User: The target is RNA polymerase subunit sigma-24 from Microbacteriaceae, possibly just one domain of it, and the binder is a 72-residue minibinder.

Target sequence: MKRAEREDRLEAVIRATASDLLAYLERRIDPRADAADVLSEALIVAWKKASRLPSDDVAARMWLFAITRNTLLNARRATSRRNDATSRLRVELSLVSAADDPDNVLAVRDAVNNLPLEMRELVELVHWEGFSIAEAASITSVSPSTARSRYSAAKAKLRRALTTEVENSPT

Starting binder: MFKEILKELNDLYEEFDDVVSSDDEDKKRKAGRLYLKFLIVFDNYYKKYGEENKEELEKLKSSFRKKMRKLI

A model of the two together, with the target as the first chain:
Amino acid sequence: MKRAEREDRLEAVIRATASDLLAYLERRIDPRADAADVLSEALIVAWKKASRLPSDDVAARMWLFAITRNTLLNARRATSRRNDATSRLRVELSLVSAADDPDNVLAVRDAVNNLPLEMRELVELVHWEGFSIAEAASITSVSPSTARSRYSAAKAKLRRALTTEVENSPT
Amino acid sequence: MFKEILKELNDLYEEFDDVVSSDDEDKKRKAGRLYLKFLIVFDNYYKKYGEENKEELEKLKSSFRKKMRKLI
């Protein structure tokens, strides 16, 4: 395969996926404006790995999401080290004060945010990004059986959290 | 109209080239941001004007790629 043909295809996949990648990042980065920087870094990594771009369009989209997720995890580690309890408190206050969504949407998002990291990530990939459980397993480099087990456990935790919240809430 | 579009794309290229040629610690991040902006703007214009201006637009795309290859 010629380099130019591979680059043409990589750019086409980026163009087709960029909006979804940006939205994915914007939901997971605070301040939200930093999402474009993470996406930009992920695109550089994708260029470096262009020889590994899958020929199948669904696989190529999954591949680009996996690169973007890995870049996000690296950025989160750097942000966490630089920003301590003060920055995390600001993030939490921004989530509360910036809530324009229906109360039930916020309750679900809060419950998902409180899940263990591995469970949260699967739920987000399946329900926010529209991947199957098998596709989410591929993106996160776990077996399909591990992904199904984690997803099942995540649903159980969410059901418990949301049921408890409803029982305790004034009506 | 295409003259103004080409100016916008050329301005992006010049900024991109400046960043790629710099010693900036953040040059990869900055270059990636400009490249993403280029891809979006280019695609919008290619859809509208690509039939009549294909050669010029493809030449500019090739220039961006050449610099991206150098960055990597």
């Amino acid at each position: 395969m010629k380099r130019a043909e591979r680059e043409d295809r990589l750019e086409a996949v980026i163009r087709a996926t960029a909006s979804d990648l940006l939205a994915y990042l914007e939901r997971r980065i605070d301040p939200r404006a930093d999402a474009a920087d993470v996406l930009s870094e992920a695109l550089i990594v994708a260029w470096k790995k262009a020889s590994r771009l899958p020929s199948d369009d669904v696989a190529a989209r999954m591949w680009l999401f996996a690169i973007t997720r890995n870049t996000l995890l690296n950025a989160r580690r750097a942000t966490s080290r630089r920003n301590d309890a003060t920055s995390r408190l600001r993030v939490e206050l921004s989530l509360v004060s910036a809530a324009d969504d229906p109360d039930n949407v916020l309750a679900v998002r809060d419950a998902v945010n409180n899940l263990p990291l591995e469970m949260r990530e699967l739920v987000e990939l399946v329900h926010w990004e529209g991947f199957s459980i098998a596709e989410a397993a591929s993106i996160t480099s776990v077996s399909p059986s591990t992904a199904r087990s984690r997803y099942s456990a995540a649903k159980a935790k969410l059901r418990r959290a949301l049921t408890t919240e409803v029982e305790n809430s004034p009506t | 109209m295409f003259k103004e579009i080409l100016k916008e794309l050329n301005d992006l290229y010049e900024e991109f080239d400046d960043v790629v040629s710099s010693d900036d610690e953040d040059k990869k991040r900055k270059a990636g941001r400009l490249y993403l902006k280029f891809l979006i703007v280019f695609d919008n214009y290619y859809k509208k004007y690509g039939e009549e201006n294909k050669e010029e637009l493809e030449k500019l795309k090739s220039s961006f790629r050449k610099k991206m290859r150098k960055l990597i």

What is the site like?

Reply: It is mostly helical. The target offers acidic Glu7, Asp8, Glu11 and Asp37, basic Arg15 and Lys48, and hydrophobic Ile14, Leu43, Ile44 and Trp47. The binder meets them mainly with its second helix. Every structure and binding effect here is computed, not measured.

User: Take the starting binder as the baseline. Would the binder swaps p.Tyr35Ala and p.Leu39Tyr disrupt binding?

Reply: Yes, predicted binding is severely disrupted. In the baseline, binder Tyr35 hydrogen-bonds to target Glu11 and leans on Trp47, while binder Leu39 lies against target Glu11 and Ile14. The mutant cannot be placed reliably. Alanine may leave a hollow and the new tyrosine may crowd its neighbours, but their effects cannot be separated.

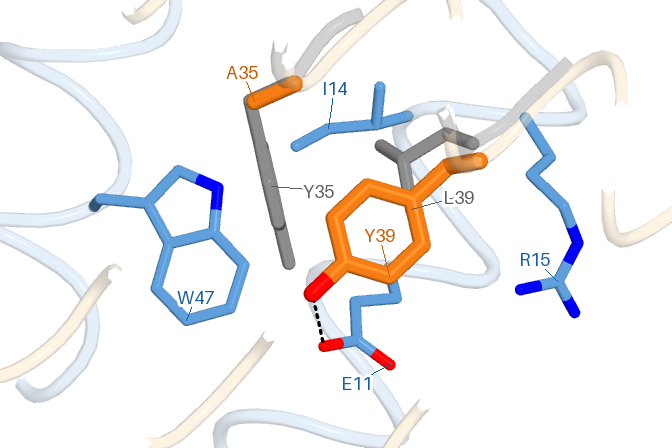
The swaps p.Tyr35Ala and p.Leu39Tyr, with old side chains gray, new ones orange, and target Glu11, Ile14, Arg15 and Trp47 blue. Here and below, any dashes link polar atoms that lie close in one sampled model; a bond that most other predictions lack is treated as absent in the text.

User: If we make p.Phe2Tyr and p.Phe16Leu, do we lose affinity?

Reply: Yes, predicted affinity falls. Both positions are in the binder's first helix, with no lasting target contact before or after. Binder Lys61 even gains a salt bridge to target Glu11, so the contacts don't explain the loss. The binder's own packing may suffer.

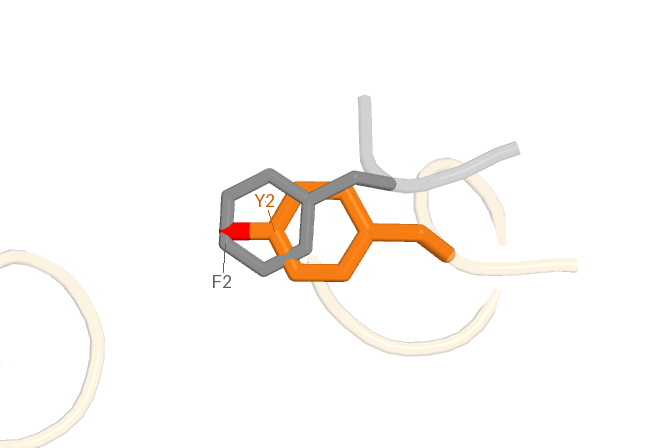
The swap p.Phe2Tyr, with no target residue near enough to draw.

User: Is p.Arg29Met with p.Leu39Ile a gain-of-affinity pair?

Reply: Yes, modelled affinity improves, and this mutant becomes the baseline. Binder Met29 rests on target Asp37, as the arginine does. Binder Ile39 retains target Glu11 and Ile14 and also reaches Arg15. Its branched shape may fit better there, though either swap could be responsible.

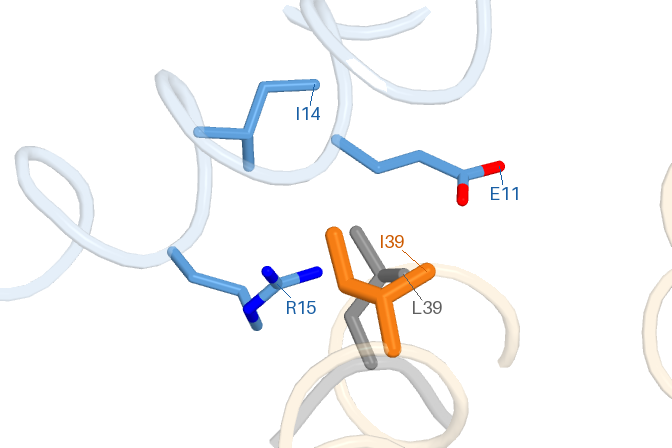
The swap p.Leu39Ile beside target Glu11, Ile14 and Arg15.

User: Should p.Asp43Glu with p.Lys61Arg be avoided?

Reply: Not necessarily; the prediction is neutral, and the baseline stays. Either acid at binder position 43 forms a salt bridge with target Arg15. Arginine at binder position 61 gives up lysine's bridge to target Asp8 and only grazes Asp8 and Glu11, which suggests that bridge is dispensable here.

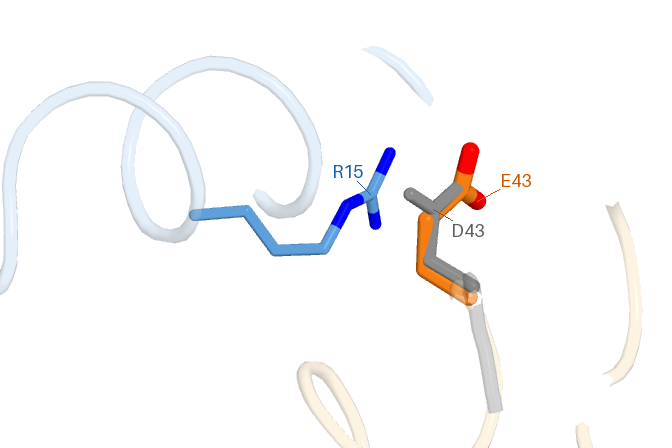
The swap p.Asp43Glu beside target Arg15.

User: Would p.Tyr35Met and p.Arg65Lys disrupt binding?

Reply: Yes, computed binding drops sharply. Baseline Arg65 bridges target Asp8 and Glu11 and lies against Glu7 and Trp47, whereas no dependable arrangement emerges for the mutant. Methionine lacks the hydroxyl that binder Tyr35 offers target Glu11, and lysine keeps the charge but lacks arginine's broad hydrogen-bonding head. Either loss might undermine the interface.

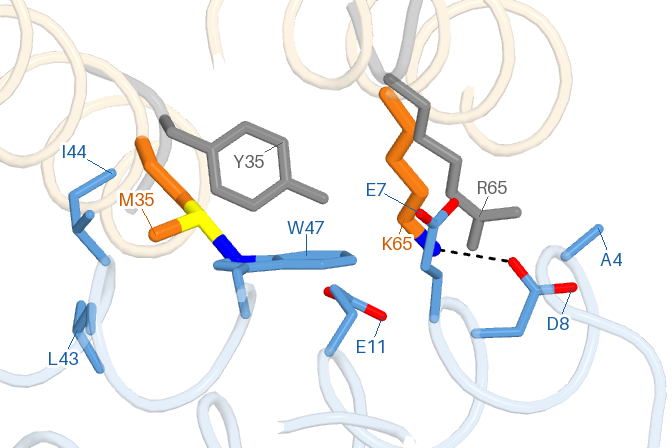
The swaps p.Tyr35Met and p.Arg65Lys near target Glu7, Asp8, Glu11 and Trp47.

User: Do we lose affinity with p.Ile40Asn and p.Ile72Arg?

Reply: Yes, affinity is expected to fall. The binder's terminal Ile72 sits against target Trp47 and Lys48, but arginine only brushes Lys48, plausibly because like charges repel. Binder position 40 skims target Arg15 either way. New contacts from binder Leu71 to target Ile44 and Lys48 apparently don't compensate.

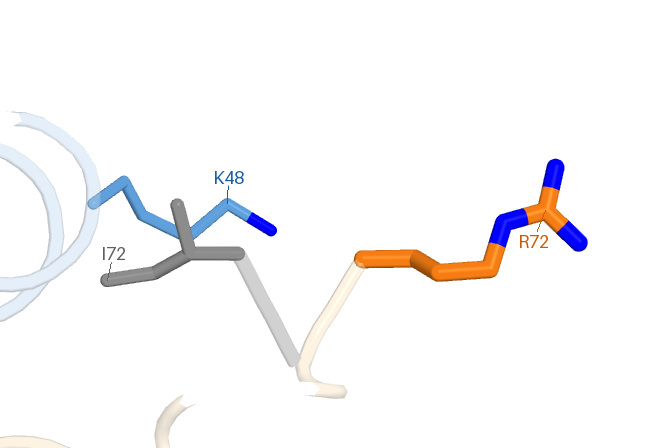
The swap p.Ile72Arg near target Lys48, with the old binder overlaid on the new pose.

User: Do p.Met29Tyr and p.Arg33Met bring a gain in affinity?

Reply: No, they reduce predicted affinity. Binder Tyr29 adds hydrogen bonds to target Asp37 and Ser40. Binder Met33 loses arginine's salt bridge to Asp37 and settles against target Ala36, Ser40 and Leu89. Elsewhere, binder Asp26 pairs with target Arg81. The lost bridge may outweigh these gains, but the contacts give no clear explanation.

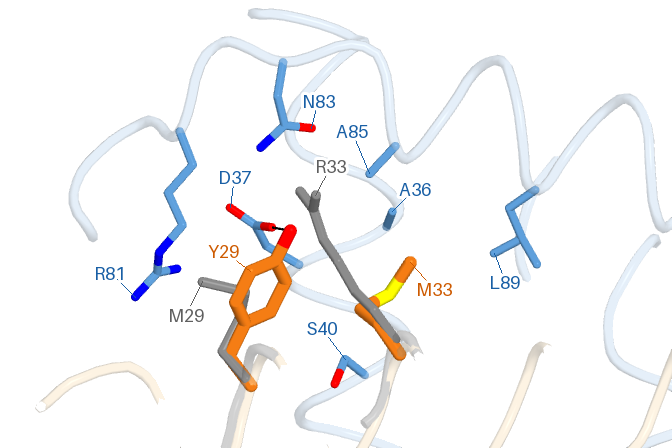
The swaps p.Met29Tyr and p.Arg33Met, overlaid in the new pose near target Ala36, Asp37, Ser40 and Leu89.

User: Should we avoid p.Arg33Ser with p.Arg65Tyr?

Reply: Yes, modelled binding drops. The binder sits differently, with its Ser33 meeting target Val108 and Trp128 and its Tyr65 finding no consistent partner. Removing the arginines' bridges to target Asp37, Asp8 and Glu11 probably releases it from the original site.

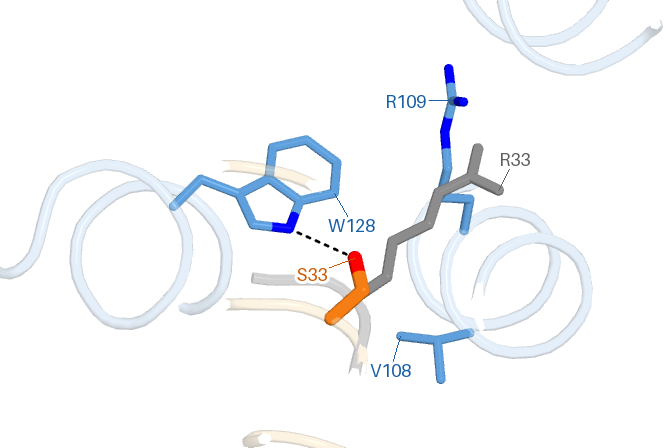
The swap p.Arg33Ser, overlaid in the new pose near target Val108, Arg109 and Trp128.

User: Would p.Arg65Leu and p.Arg69Asn disrupt binding?

Reply: Yes, the predicted loss is large. In the baseline, binder Arg65 pairs with target Asp8 and Glu11, and binder Arg69, a helical turn later, pairs with target Glu7. The mutant has no trustworthy placement, likely because neutral side chains leave that acidic patch unmatched.

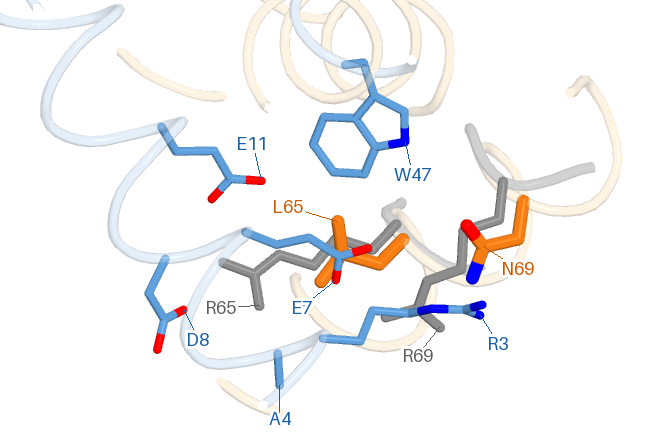
The swaps p.Arg65Leu and p.Arg69Asn, overlaid on the earlier pose near target Arg3, Glu7, Asp8 and Glu11.

User: If we make p.Leu36Ile and p.Asp43Glu, do we lose affinity?

Reply: Yes, computed affinity falls. Binder position 36 touches target Leu43 either way, while binder Glu43 meets target Arg15 without the former salt bridge. Glu43 keeps that bridge in the earlier neutral mutant, so isoleucine, which branches nearer the backbone, may be shifting the fit.

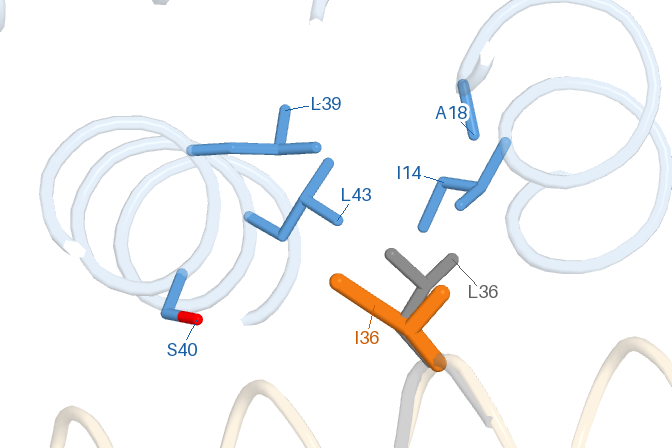
The swap p.Leu36Ile among target Ile14, Ala18, Leu39, Ser40 and Leu43.

User: Is p.Lys28Asp with p.Tyr35Trp a gain-of-affinity pair?

Reply: Yes, predicted affinity improves greatly, making this the new baseline. Binder Lys28 sits near the like charge of target Lys48, whereas aspartate forms a salt bridge with it and touches target Ile44. Binder Trp35 preserves tyrosine's hydrogen bond to target Glu11 and its contact with Trp47, and the larger ring also reaches target Ile14 and Leu43. Binder Ile39, Met68 and Ile72 give up some packing, though Met68 gains a backbone hydrogen bond with target Trp47. Both charge matching and fuller hydrophobic contact plausibly help.

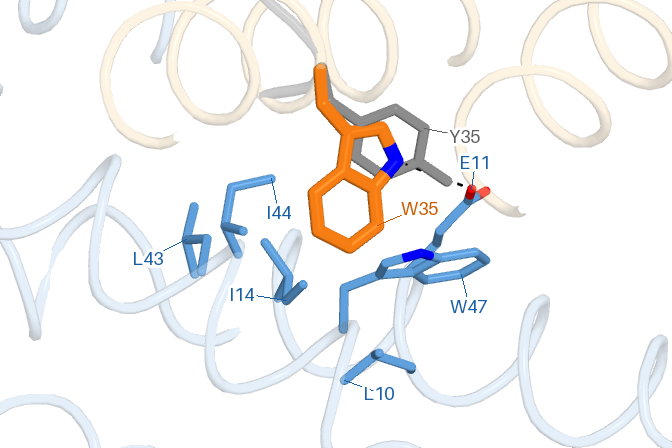
The swap p.Tyr35Trp, overlaid in the new pose among target Glu11, Ile14, Leu43 and Trp47.

User: Should p.Arg33Glu with p.Leu36Ser be avoided?

Reply: Yes, expected binding drops steeply. In this baseline, binder Leu36 nestles among target Leu43, Leu89 and Leu93, while small, polar serine reaches only Ser40 and Leu43. Binder position 33 keeps its backbone hydrogen bond with target Ser40, but binder Trp35 loses its bond to target Glu11. Stripping hydrophobic contact from the leucine cluster is a likely cause.

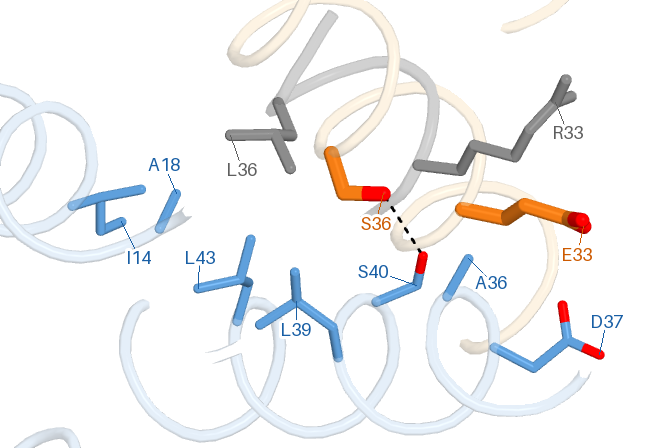
The swaps p.Arg33Glu and p.Leu36Ser near target Asp37, Ser40 and Leu43.

User: Would p.Asp28Asn and p.Met68Phe disrupt binding?

Reply: Yes, modelled binding is much weaker. Neutral binder Asn28 loses the salt bridge to target Lys48 and scarcely reaches Ile44. Binder Phe68 lies against target Ile44 and Trp47 but lacks Met68's backbone hydrogen bond with Trp47. This fits a need for charge at position 28, although the stiff new ring could also be costly.

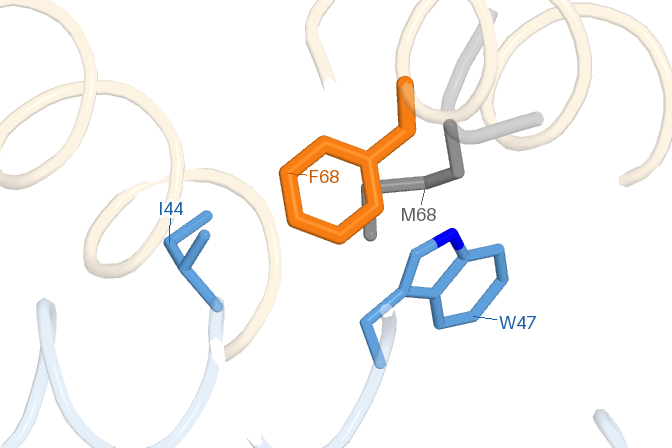
The swap p.Met68Phe beside target Ile44 and Trp47.

User: If we make p.Arg33Tyr and p.Lys67Val, do we lose affinity?

Reply: No, we are predicted to gain it, and both swaps join the baseline. By this stage binder Arg33 no longer bridges target Asp37 and sits near positive target Arg88. Tyrosine removes that likely repulsion, retains the backbone hydrogen bond with target Ser40 and rests on Leu89. Binder Lys61 also gains a bridge to target Glu11. Binder position 67 has no persistent target contact in either form, so any effect there is probably indirect.

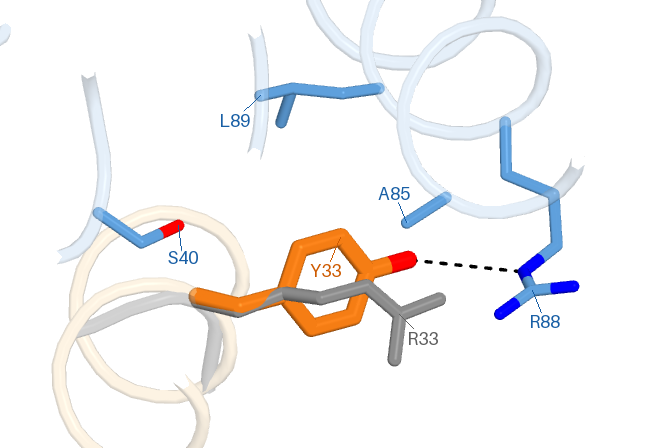
The swap p.Arg33Tyr among target Ser40, Ala85, Arg88 and Leu89.

User: Do p.Met29Lys and p.Gly32Leu raise affinity?

Reply: No, they greatly reduce computed affinity. Baseline Met29 touches target Asp37, and binder Gly32 lies just within reach of target Ser40, Leu43 and Ile44. The mutant finds no convincing fit. Since the starting binder docks with a positive residue at position 29, the likelier problem is leucine wedging the helices apart.

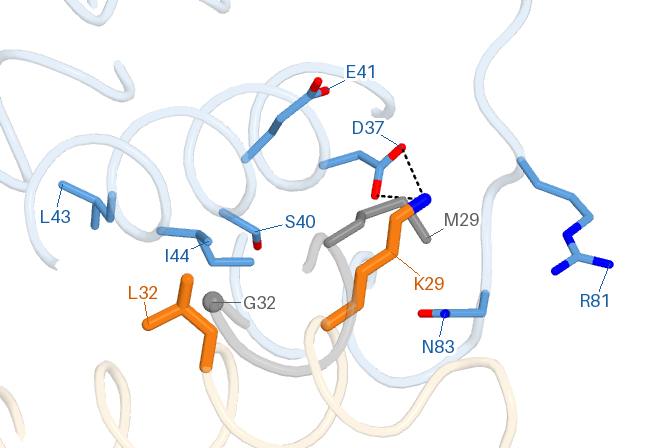
The swaps p.Met29Lys and p.Gly32Leu near target Asp37, Ser40, Leu43 and Ile44.

User: Should we avoid p.Met29Arg with p.Trp35Tyr?

Reply: Yes, predicted binding drops when these starting residues return. Binder Arg29 bridges target Asp37 but approaches positive target Arg81. Binder Tyr35 still hydrogen-bonds to target Glu11, yet misses tryptophan's contacts with target Leu10, Ile14 and Leu43. That supports a role for the larger ring without isolating it.

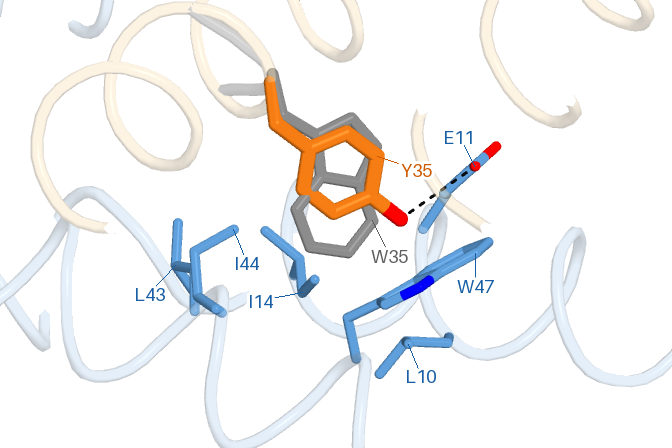
The swap p.Trp35Tyr among target Leu10, Glu11, Ile14, Leu43 and Trp47.

User: Would p.Lys61Leu and p.Arg65Phe disrupt binding?

Reply: Yes, binding is expected to suffer badly. The baseline's salt bridges from these positions to target Glu7, Asp8 and Glu11 vanish, and the binder relocates. Its Leu61 meets target Asn104, Val105 and Val108, and its Phe65 meets Asn104. Oily side chains seem poorly suited to the acidic patch.

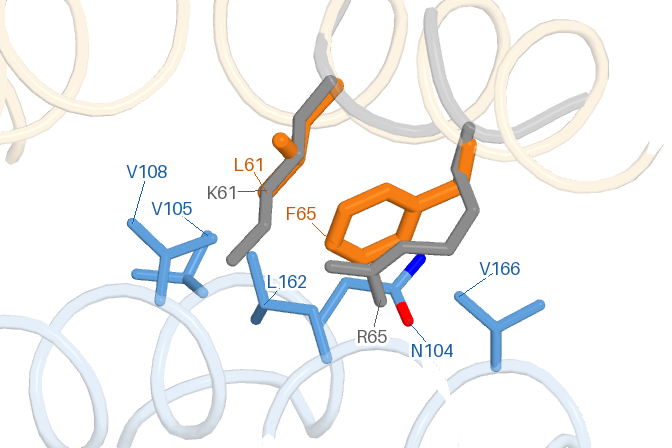
The swaps p.Lys61Leu and p.Arg65Phe, overlaid in the new pose near target Asn104, Val105 and Val108.

User: Do we lose affinity with p.Met29Ile and p.Ala31Ser?

Reply: No, modelled affinity is about the same, and the baseline stays. Binder Ile29 touches target Asp37 as methionine does. Binder Ser31 meets target Ile44 more fully than alanine, with no evident benefit.

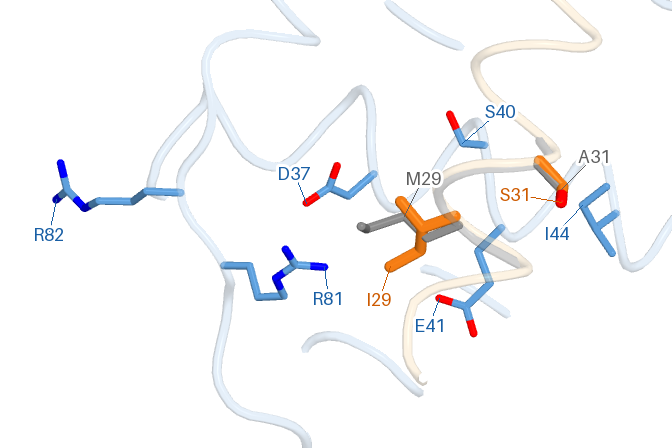
The swaps p.Met29Ile and p.Ala31Ser near target Asp37, Ser40, Glu41 and Ile44.

User: Which design comes out best overall?

Reply: It is the one carrying p.Lys28Asp, p.Arg29Met, p.Arg33Tyr, p.Tyr35Trp, p.Leu39Ile and p.Lys67Val, which is predicted to bind far better than the start and has a confidently modelled interface.

Final binder: MFKEILKELNDLYEEFDDVVSSDDEDKDMKAGYLWLKFIIVFDNYYKKYGEENKEELEKLKSSFRKVMRKLI

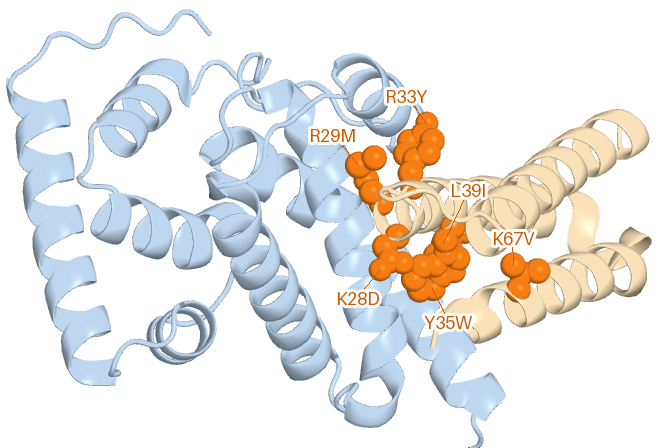
The final complex, with the target pale blue, the binder pale orange and side chains that differ from the start as orange spheres.

User: What does this target want from a binder?

Reply: The predictions favor a helix with a hydrophobic centre flanked by matched charges, though the swaps come in pairs, so individual roles are inferred.

At the centre, they favor binder Trp35, which hydrogen-bonds to target Glu11 while covering Leu10, Ile14, Leu43 and Trp47. Around it, binder Leu36 suits target Leu43 and Leu89, binder Tyr33 suits target Leu89, and binder Ile39 fits against target Glu11 and Arg15. Binder Met68 and Ile72 add cover for target Trp47.

For charge, they favor acids at binder positions 28 and 43, facing target Lys48 and Arg15, and basic residues at 61, 65 and 69, facing target Glu7, Asp8 and Glu11. Binder Arg65 looks especially important, since every mutant replacing it fares worse, even with lysine.

They argue against shrinking binder position 35, putting a small polar residue at 36, adding bulk at 32, or placing positive side chains at 28 or 72 beside target Lys48. They also favor preserving the phenylalanines of the binder's first helix, even though these lie away from the interface.